# Nanobody mutations at the surface of a uracil-DNA glycosylase-like protein

Target, a uracil-DNA glycosylase-like domain-containing protein from Actinomycetota: MEDALEQLDTLAARVRACTRCDDLLECRRRAVPGKGHPHTRVMVVSWCPEEADEAGDVPAGAGTVERLAASMPALTGPGRDELYVTGLIKCVPRTGGAVRAPRADEQEHCFEYLSREISITTPHWILTVGEETSRFLLRKLFRDLPHREGESLELRVFDNPAFKVVPVATPEEIAGREAREQKAYRDRLRALAQRMGI

Starting binder, a 113-residue nanobody: EVQLVESGGGVVQPGGSLRLSCVASRITYGIYYMAWYRQTPGNQRDWLATILNRDRKDYADSVKGRFTVSRDNAKNTVYLQMNSLRPEDTALYYCRDLLYQYWGQGTLVTVSS

Folding the sequences together gives this model.
């Protein structure tokens, strides 16, 4: 039967058992693997799992995708089942019980899992949610790309012969815009969804 | 640090064939996102072929039907079989890891009488 699903199950087990980051191991409630279609066309990558993701049988970034669906309806219904959803970081980072940003070494260590998820599922499109996720992954996946600090990445298509990466604003960032700008953003997302075939 | 080393370049007559090899060392994630490019002096590197996981392959129109990419996982090696070579195929040929963006140093192919 299909090897990709079995490989993803094995990878998820490795994520759940991971001890590579001492501080994350001590502060997380559980590691949160990615989940989705083993041959997805579209992978959605968030920064870290949310605390709610630790409680359930959901992928890292499940809540983020759910909220993005308000701006990109293709992420719901049948389209949701065709996605692979994950986080760059598989653990909720904490200091003294409070959520913190992941450290650079934690980001680097955990990227191994994401690179394996990409390798197994071979997505055509990778949506990177939020500026931190987007800048990290563009640095890793498009090292030769000239990129200036302060330059907007939003909804730009970065491609190579294997896949396309598209930075997407967080739902919270979109919600903070004026109504006209929110509508303009949703229209651009709808056009993007058509290009992705979802 | 990952290292990609191309070999198999040389001089061949028009209509001839060559097989290029790209050996990857110190790869812990496998050779599942590999591509071939070529470059002529004064020009950008042109993409030729890609081989991904589960043998998903793709080719530039200029080489489709003449070039074939393949992989031997046991040897950490990707190959480019080049048939029906033309003088226009004269170039420095590179392999590339598309996932981490490493390049090899290249191997020269010259097609001439």
């Amino acid at each position: 039967m299909e090897d990709a699903l079995e490989q993803l199950d094995t990878l998820a087990a490795r994520v759940r058992a991971c001890t590579r980051c001492d501080d994350l191991l001590e502060c997380r409630r559980r590691a949160v693997p990615g989940k989705g279609h083993p041959h997805t066309r579209v992978m959605v990558v968030s920064w870290c799992p949310e605390e709610a993701d630790e409680a359930g049988d959901v992928p890292a970034g499940a809540g983020t995708v759910e909220r993005l669906a308000a701006s990109m309806p293709a992420l719901t219904g049948p389209g949701r089942d065709e996605l692979y959803v994950t986080g760059l970081i598989k653990c909720v980072p904490r200091t003294g019980g409070a959520v913190r940003a992941p450290r650079a070494d934690e980001q680097e260590h955990c990227f191994e899992y994401l690179s394996r998820e990409i390798s197994i599922t071979t997505p055509h499109w990778i949506l990177t949610v939020g500026e931190e996720t987007s800048r990290f992954l563009l640095r890793k996946l498009f090292r030769d790309l000239p990129h200036r600090e302060g330059e907007s990445l939003e909804l730009r298509v970065f491609d190579n012969p294997a896949f396309k990466v598209v930075p997407v604003a967080t739902p919270e960032e979109i919600a903070g815009r004026e109504a006209r700008e929110q509508k303009a953003y949703r229209d651009r997302l709808r056009a993007l969804a058509q290009r992705m075939g979802i | 640090e990952v290292q990609l080393v191309e070999s198999g370049g040389g001089v061949v007559q028009p209509g001839g064939s060559l097989r290029l090899s790209c050996v990857a060392s110190r790869i812990t994630y496998g050779i599942y996102y590999m591509a071939w490019y070529r470059q002529t002096p004064g020009n950008q590197r042109d993409w030729l072929a890609t081989i991904l996981n589960r043998d998903r392959k793709d080719y530039a129109d200029s080489v489709k039907g003449r070039f074939t990419v393949s992989r031997d996982n046991a040897k950490n090696t990707v190959y480019l079989q080049m048939n029906s070579l033309r003088p226009e195929d004269t170039a420095l040929y590179y392999c590339r890891d598309l996932l981490y963006q490493y390049w090899g140093q290249g191997t020269l192919v010259t097609v001439s009488s």

The site spans the target's helical residues around Ser115 and Leu141, the loops carrying Thr122 and Arg143, and the stretch from Asn160 to Phe163. All three binder CDRs reach it. Numbering is sequential along each chain and follows no antibody scheme.

Every structure and binding outcome here comes from computation, not measurement. Each variant mutates the reference, the best binder so far, and is compared with it.

## Leucine 99 to tyrosine

Leucine 99 to tyrosine is flagged for a large predicted affinity loss. In CDR3, Leu99 rests against target Ser115 and Ile118. The variant cannot be placed reliably, so its contacts are unknown, but a phenol ring may be too bulky here.

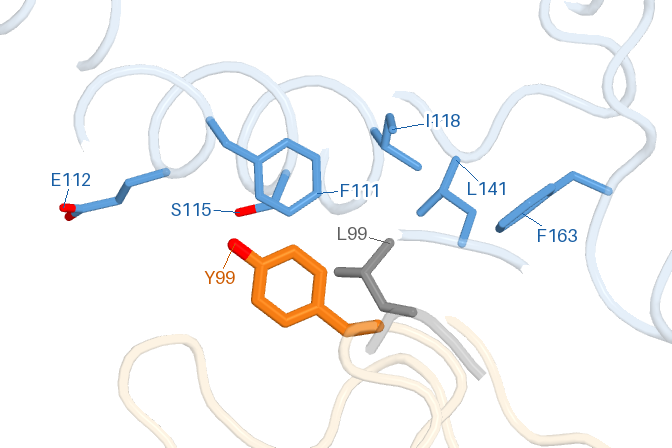
Leucine 99 to tyrosine, overlaid on the reference pose near target Ser115 and Ile118, with the old side chain gray, the new one orange and target residues blue. Each close-up shows one of several predicted models, with close polar atoms joined by dashes; the text counts only contacts that most of the models share.

## Tyrosine 33 to serine, tyrosine 102 to tryptophan

This variant is predicted to bind more weakly than the reference. CDR1 Tyr33 hydrogen-bonds to the target's Ile118 backbone and lies against Ile118, Ser119, Thr122, Ala162 and Phe163; serine only grazes Ser119. CDR3 position 102 loses a faint contact with target Arg143. Removing the ring at 33 is the likelier cause, though neither mutation is isolated.

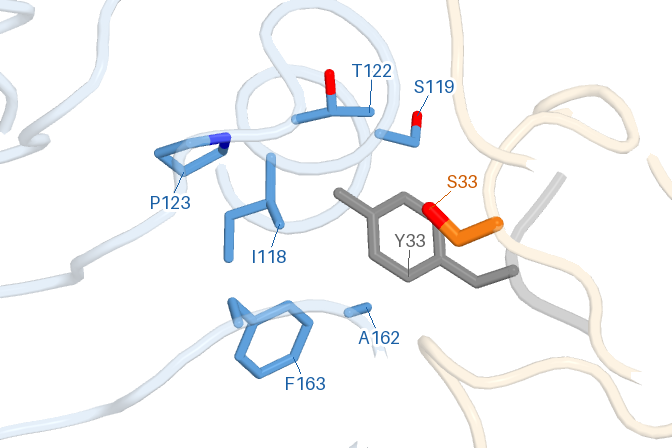
Tyrosine 33 to serine, with target Ile118, Ser119 and Phe163.

## Tyrosine 33 to tryptophan, arginine 56 to tyrosine

Together, these mutations are predicted to be strongly detrimental, and no dependable binding geometry emerges. Tryptophan may crowd the space Tyr33 fills, while tyrosine may not reproduce CDR2 Arg56's hydrogen bond to the target's Thr122 backbone or its packing against His124.

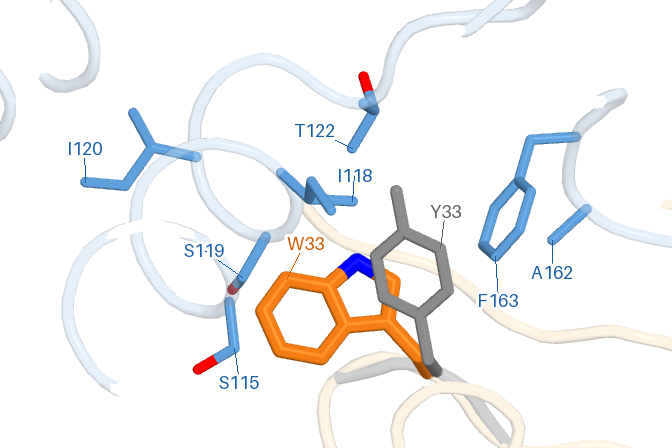
Tyrosine 33 to tryptophan, overlaid on the reference pose near target Ile118, Thr122 and Phe163.

## Threonine 50 to methionine, tyrosine 102 to phenylalanine

This pair is expected to leave the binder less able to bind. In CDR2, Thr50 only brushes target Pro161, whereas methionine packs against Pro161 and Ala162. Phe102, like tyrosine, skims target Arg143. These contacts do not explain the loss.

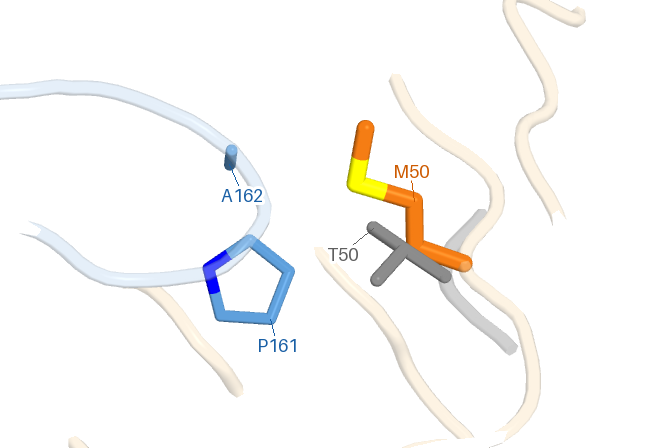
Threonine 50 to methionine, with target Pro161 and Ala162.

## Tyrosine 33 to histidine

Introducing histidine 33 raises predicted affinity, and this variant becomes the reference. The smaller ring keeps target Ile118, Ser119 and Phe163 but gives up Thr122, Ala162 and the backbone hydrogen bond. Binder Leu98 now reaches Ala162. A compact ring may let the neighboring loops settle better.

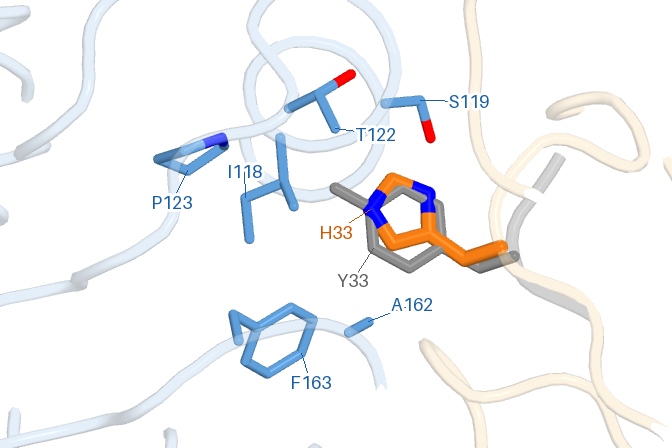
Tyrosine 33 to histidine, with target Ile118, Ser119 and Phe163.

## Histidine 33 to phenylalanine, glutamine 101 to serine

This pair registers as a probable no-change in predicted affinity and is not kept. Phe33 regains target Thr122 and Ala162. In CDR3, Ser101 keeps target Arg143 but loses glutamine's packing and backbone hydrogen bond at Leu141. Each mutation could be neutral, or they could cancel.

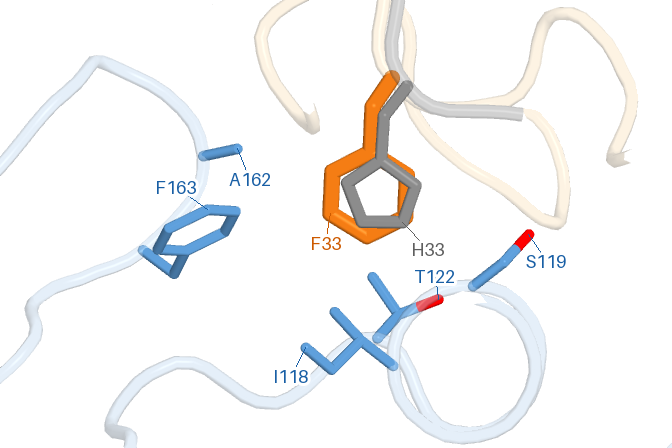
Histidine 33 to phenylalanine, with target Thr122, Ala162 and Phe163.

## Histidine 33 to leucine, arginine 56 to glutamine

This variant is modelled as a much weaker binder than the reference. Leu33 retains only target Ser119. Gln56 merely grazes target His124, losing arginine's hydrogen bonds to it and to the Thr122 backbone. A flat ring at 33 and a long donor at 56 may both matter.

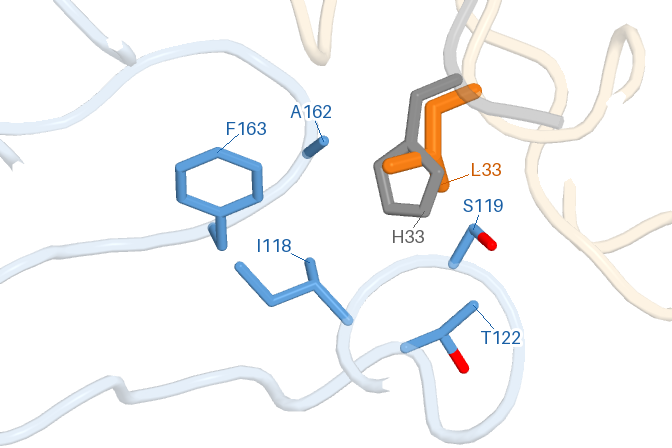
Histidine 33 to leucine, with target Ile118, Ser119 and Phe163.

## Leucine 52 to methionine

This CDR2 mutation is predicted to be detrimental. Leucine packs against target Ala162; methionine adds Thr122, and binder Asn53 gains a hydrogen bond to the target's Ile120 backbone. Added contacts do not account for a loss, although immobilizing a more flexible side chain may carry a cost.

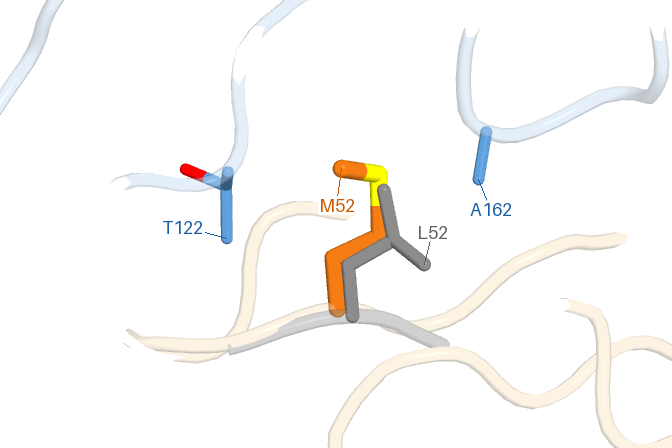
Leucine 52 to methionine, with target Thr122 and Ala162.

## Glutamine 101 to leucine

The leucine variant is expected to bind about as well as the reference, which stays. It still packs against target Leu141 and Arg143, but its side chain cannot hydrogen-bond to the Leu141 backbone. That bond appears dispensable, though contacts also shift at binder positions 56, 98 and 99.

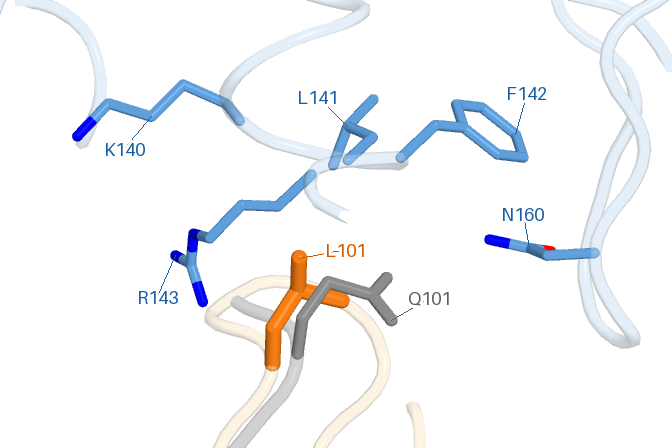
Glutamine 101 to leucine, with target Leu141 and Arg143.

## Leucine 98 to proline, tyrosine 102 to tryptophan

Introducing this pair sharply lowers predicted affinity. CDR3 Pro98 keeps target Ala162 and makes a backbone hydrogen bond to Asn160, but loses Pro161. Trp102 remains marginal at target Arg143. Binder His33 loses target Ile118 and Phe163, suggesting a wider disturbance, possibly from proline's constrained backbone.

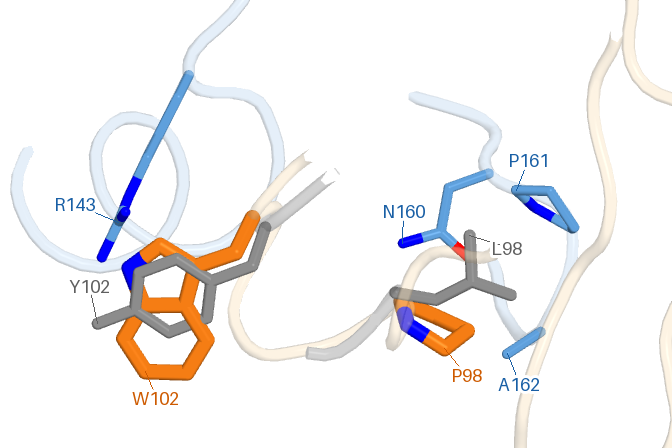
Leucine 98 to proline and tyrosine 102 to tryptophan, with target Arg143, Pro161 and Ala162.

## Tyrosine 100 to asparagine, tyrosine 102 to serine

This CDR3 pair is flagged for a predicted affinity gain and becomes the reference. Tyr100 packs against target Phe111 and Ser115 and hydrogen-bonds to Ser115; asparagine instead lightly touches Lys140 and Arg143. Position 102 stays peripheral. Binder Tyr29, in CDR1, now packs against target Ser115 and Arg116 and hydrogen-bonds through its backbone to Ser119. Smaller CDR3 side chains may let CDR1 approach the helix.

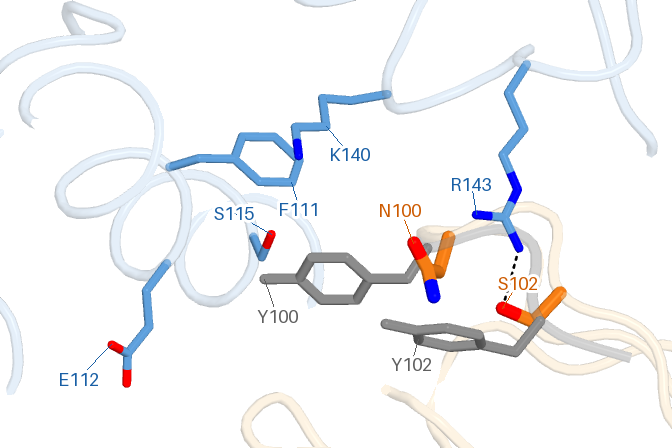
Tyrosine 100 to asparagine and tyrosine 102 to serine, with target Ser115, Lys140 and Arg143.

## Tyrosine 29 to valine

The valine variant is a weaker predicted binder than the reference. It still meets target Ser115 and Arg116, but the backbone hydrogen bond to Ser119 disappears. The larger ring may hold CDR1 in position for that bond.

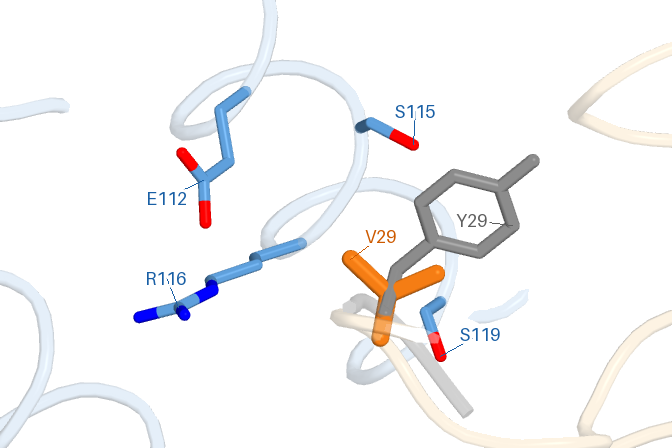
Tyrosine 29 to valine, with target Ser115, Arg116 and Ser119.

## Glutamine 101 to serine

Applied alone to the current reference, serine 101 is predicted to be beneficial and is carried forward. It retains target Arg143 while losing Leu141, Phe142 and the hydrogen bond to the Leu141 backbone. The contacts do not explain the gain. The earlier neutral result involves different residues at binder positions 33, 100 and 102, so context may matter.

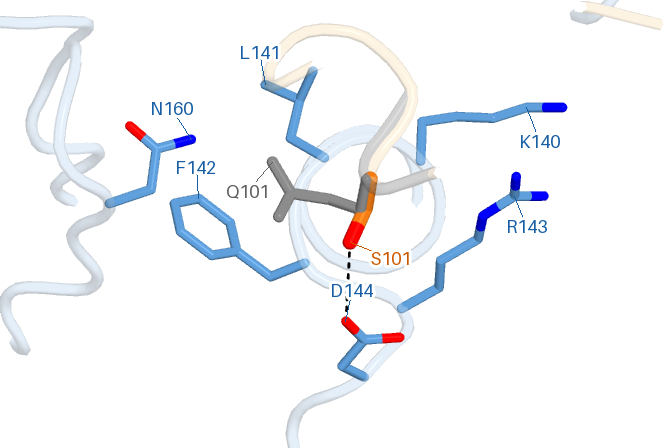
Glutamine 101 to serine, with target Leu141, Phe142 and Arg143.

## Leucine 98 to glutamate

Glutamate 98 is expected to leave binding essentially unchanged and is not kept. Both residues pack against target Asn160, Pro161 and Ala162 and hydrogen-bond through their backbone to Asn160. Glutamate's methylene groups may supply enough nonpolar surface to replace leucine.

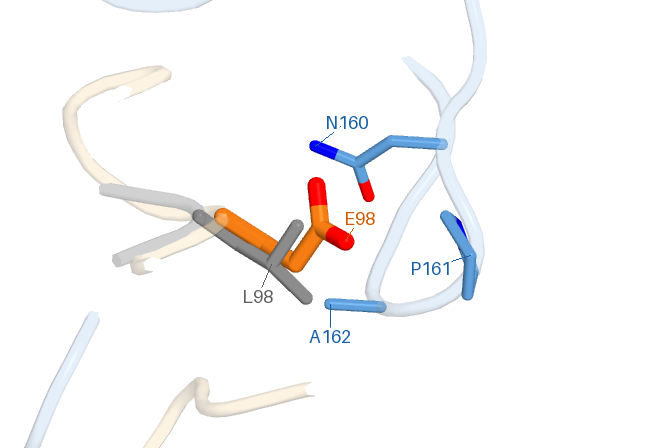
Leucine 98 to glutamate, with target Asn160, Pro161 and Ala162.

## Leucine 99 to isoleucine, serine 101 to aspartate

Introducing this pair raises predicted affinity, making it the reference. Ile99 keeps target Ile118 and Ser119 and trades Phe163 for Ser115. Where serine meets only target Arg143, Asp101 also packs against Leu141 and Phe142 and hydrogen-bonds to the Arg143 backbone. A carboxylate plausibly suits this loop near Lys140 and Arg143, but the two contributions cannot be separated.

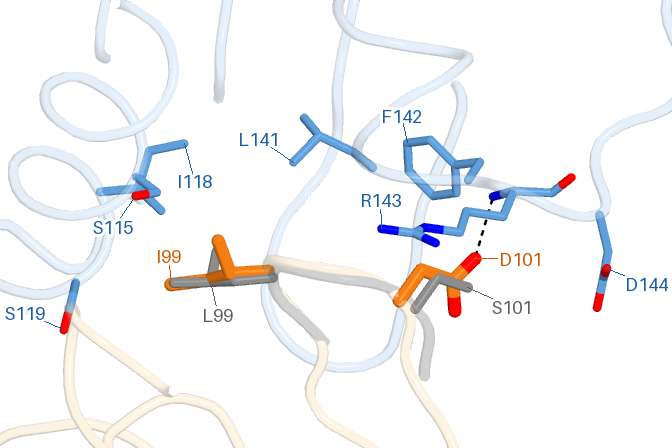
Leucine 99 to isoleucine and serine 101 to aspartate, with target Ser115, Ile118 and Arg143.

## Asparagine 100 to tyrosine

This reversion is flagged for a predicted affinity loss. In the reference, Asn100 hydrogen-bonds to target Arg143 through both backbone and side chain. Tyrosine abandons these bonds and returns to Phe111 and Ser115, while binder Tyr29 loses its Ser115 contact and Ser119 hydrogen bond. The two tyrosines may compete for the same part of the helix.

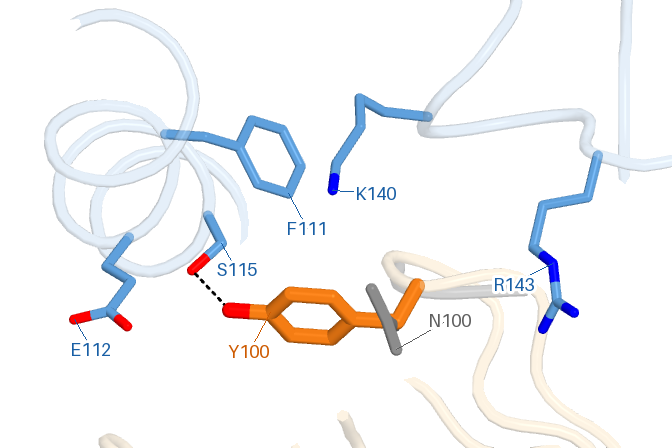
Asparagine 100 to tyrosine, with target Phe111, Ser115 and Arg143.

## Arginine 96 to lysine

The lysine variant is predicted to bind much like the reference and is not kept. CDR3 Arg96 forms a salt bridge with target Asp144 in the starting design, but here only brushes Asn160 and Pro161. Lysine makes no lasting contact, so there is apparently little to lose.

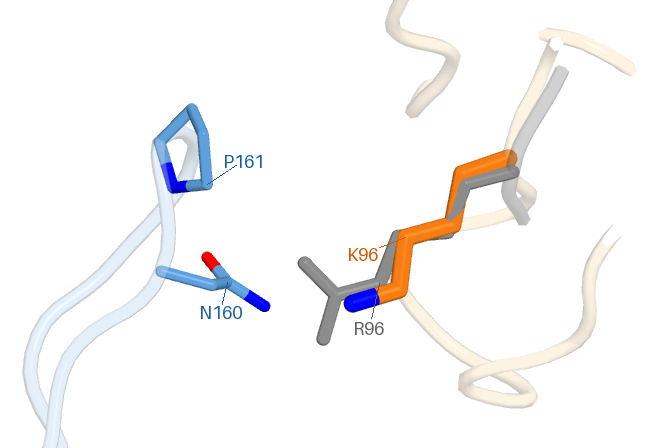
Arginine 96 to lysine, with target Asn160 and Pro161.

## The final design

The best design carries tyrosine 33 to histidine, leucine 99 to isoleucine, tyrosine 100 to asparagine, glutamine 101 to aspartate and tyrosine 102 to serine. It is predicted to bind far better than the start, with a confidently modelled interface.

Final sequence: EVQLVESGGGVVQPGGSLRLSCVASRITYGIYHMAWYRQTPGNQRDWLATILNRDRKDYADSVKGRFTVSRDNAKNTVYLQMNSLRPEDTALYYCRDLINDSWGQGTLVTVSS

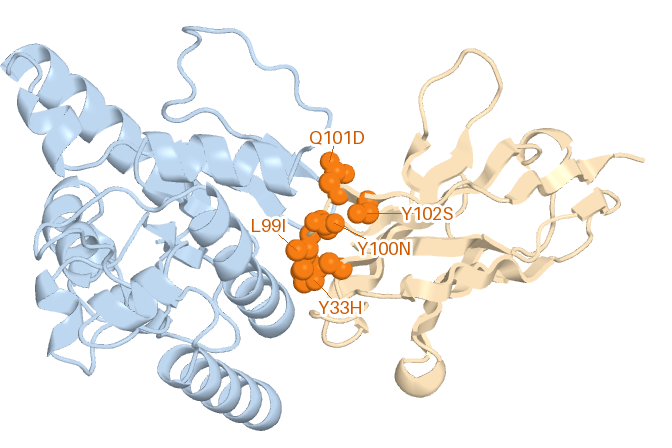
The final complex, with the target pale blue, the binder pale orange and side chains differing from the start as orange spheres.

## What the predictions favor

Against the target helix from Ser115 to Ser119, the predictions favor tyrosine at binder position 29, a compact ring such as histidine at 33, and a branched aliphatic residue at 99. At the target's Arg143 loop they favor short polar side chains, with asparagine at binder position 100 and aspartate, tested alongside Ile99, at 101.

In CDR2, the favored design keeps Leu52 against target Thr122 and Ala162, and hydrogen bonds from Asn53, Arg54 and Arg56 to the target backbone between Ser119 and Thr122. Arg56 is replaced only in pairs, and Asn53 and Arg54 are untested. Binder position 98 covers target Asn160 to Ala162 with either leucine or glutamate, while 96 and 102 make little contact.

The predictions disfavor tyrosine at binder positions 99 and 100, valine at 29 and methionine at 52. Paired mutations also caution against serine, leucine or tryptophan at 33, methionine at 50 and proline at 98. Extra contacts alone are a poor guide to predicted affinity on this surface.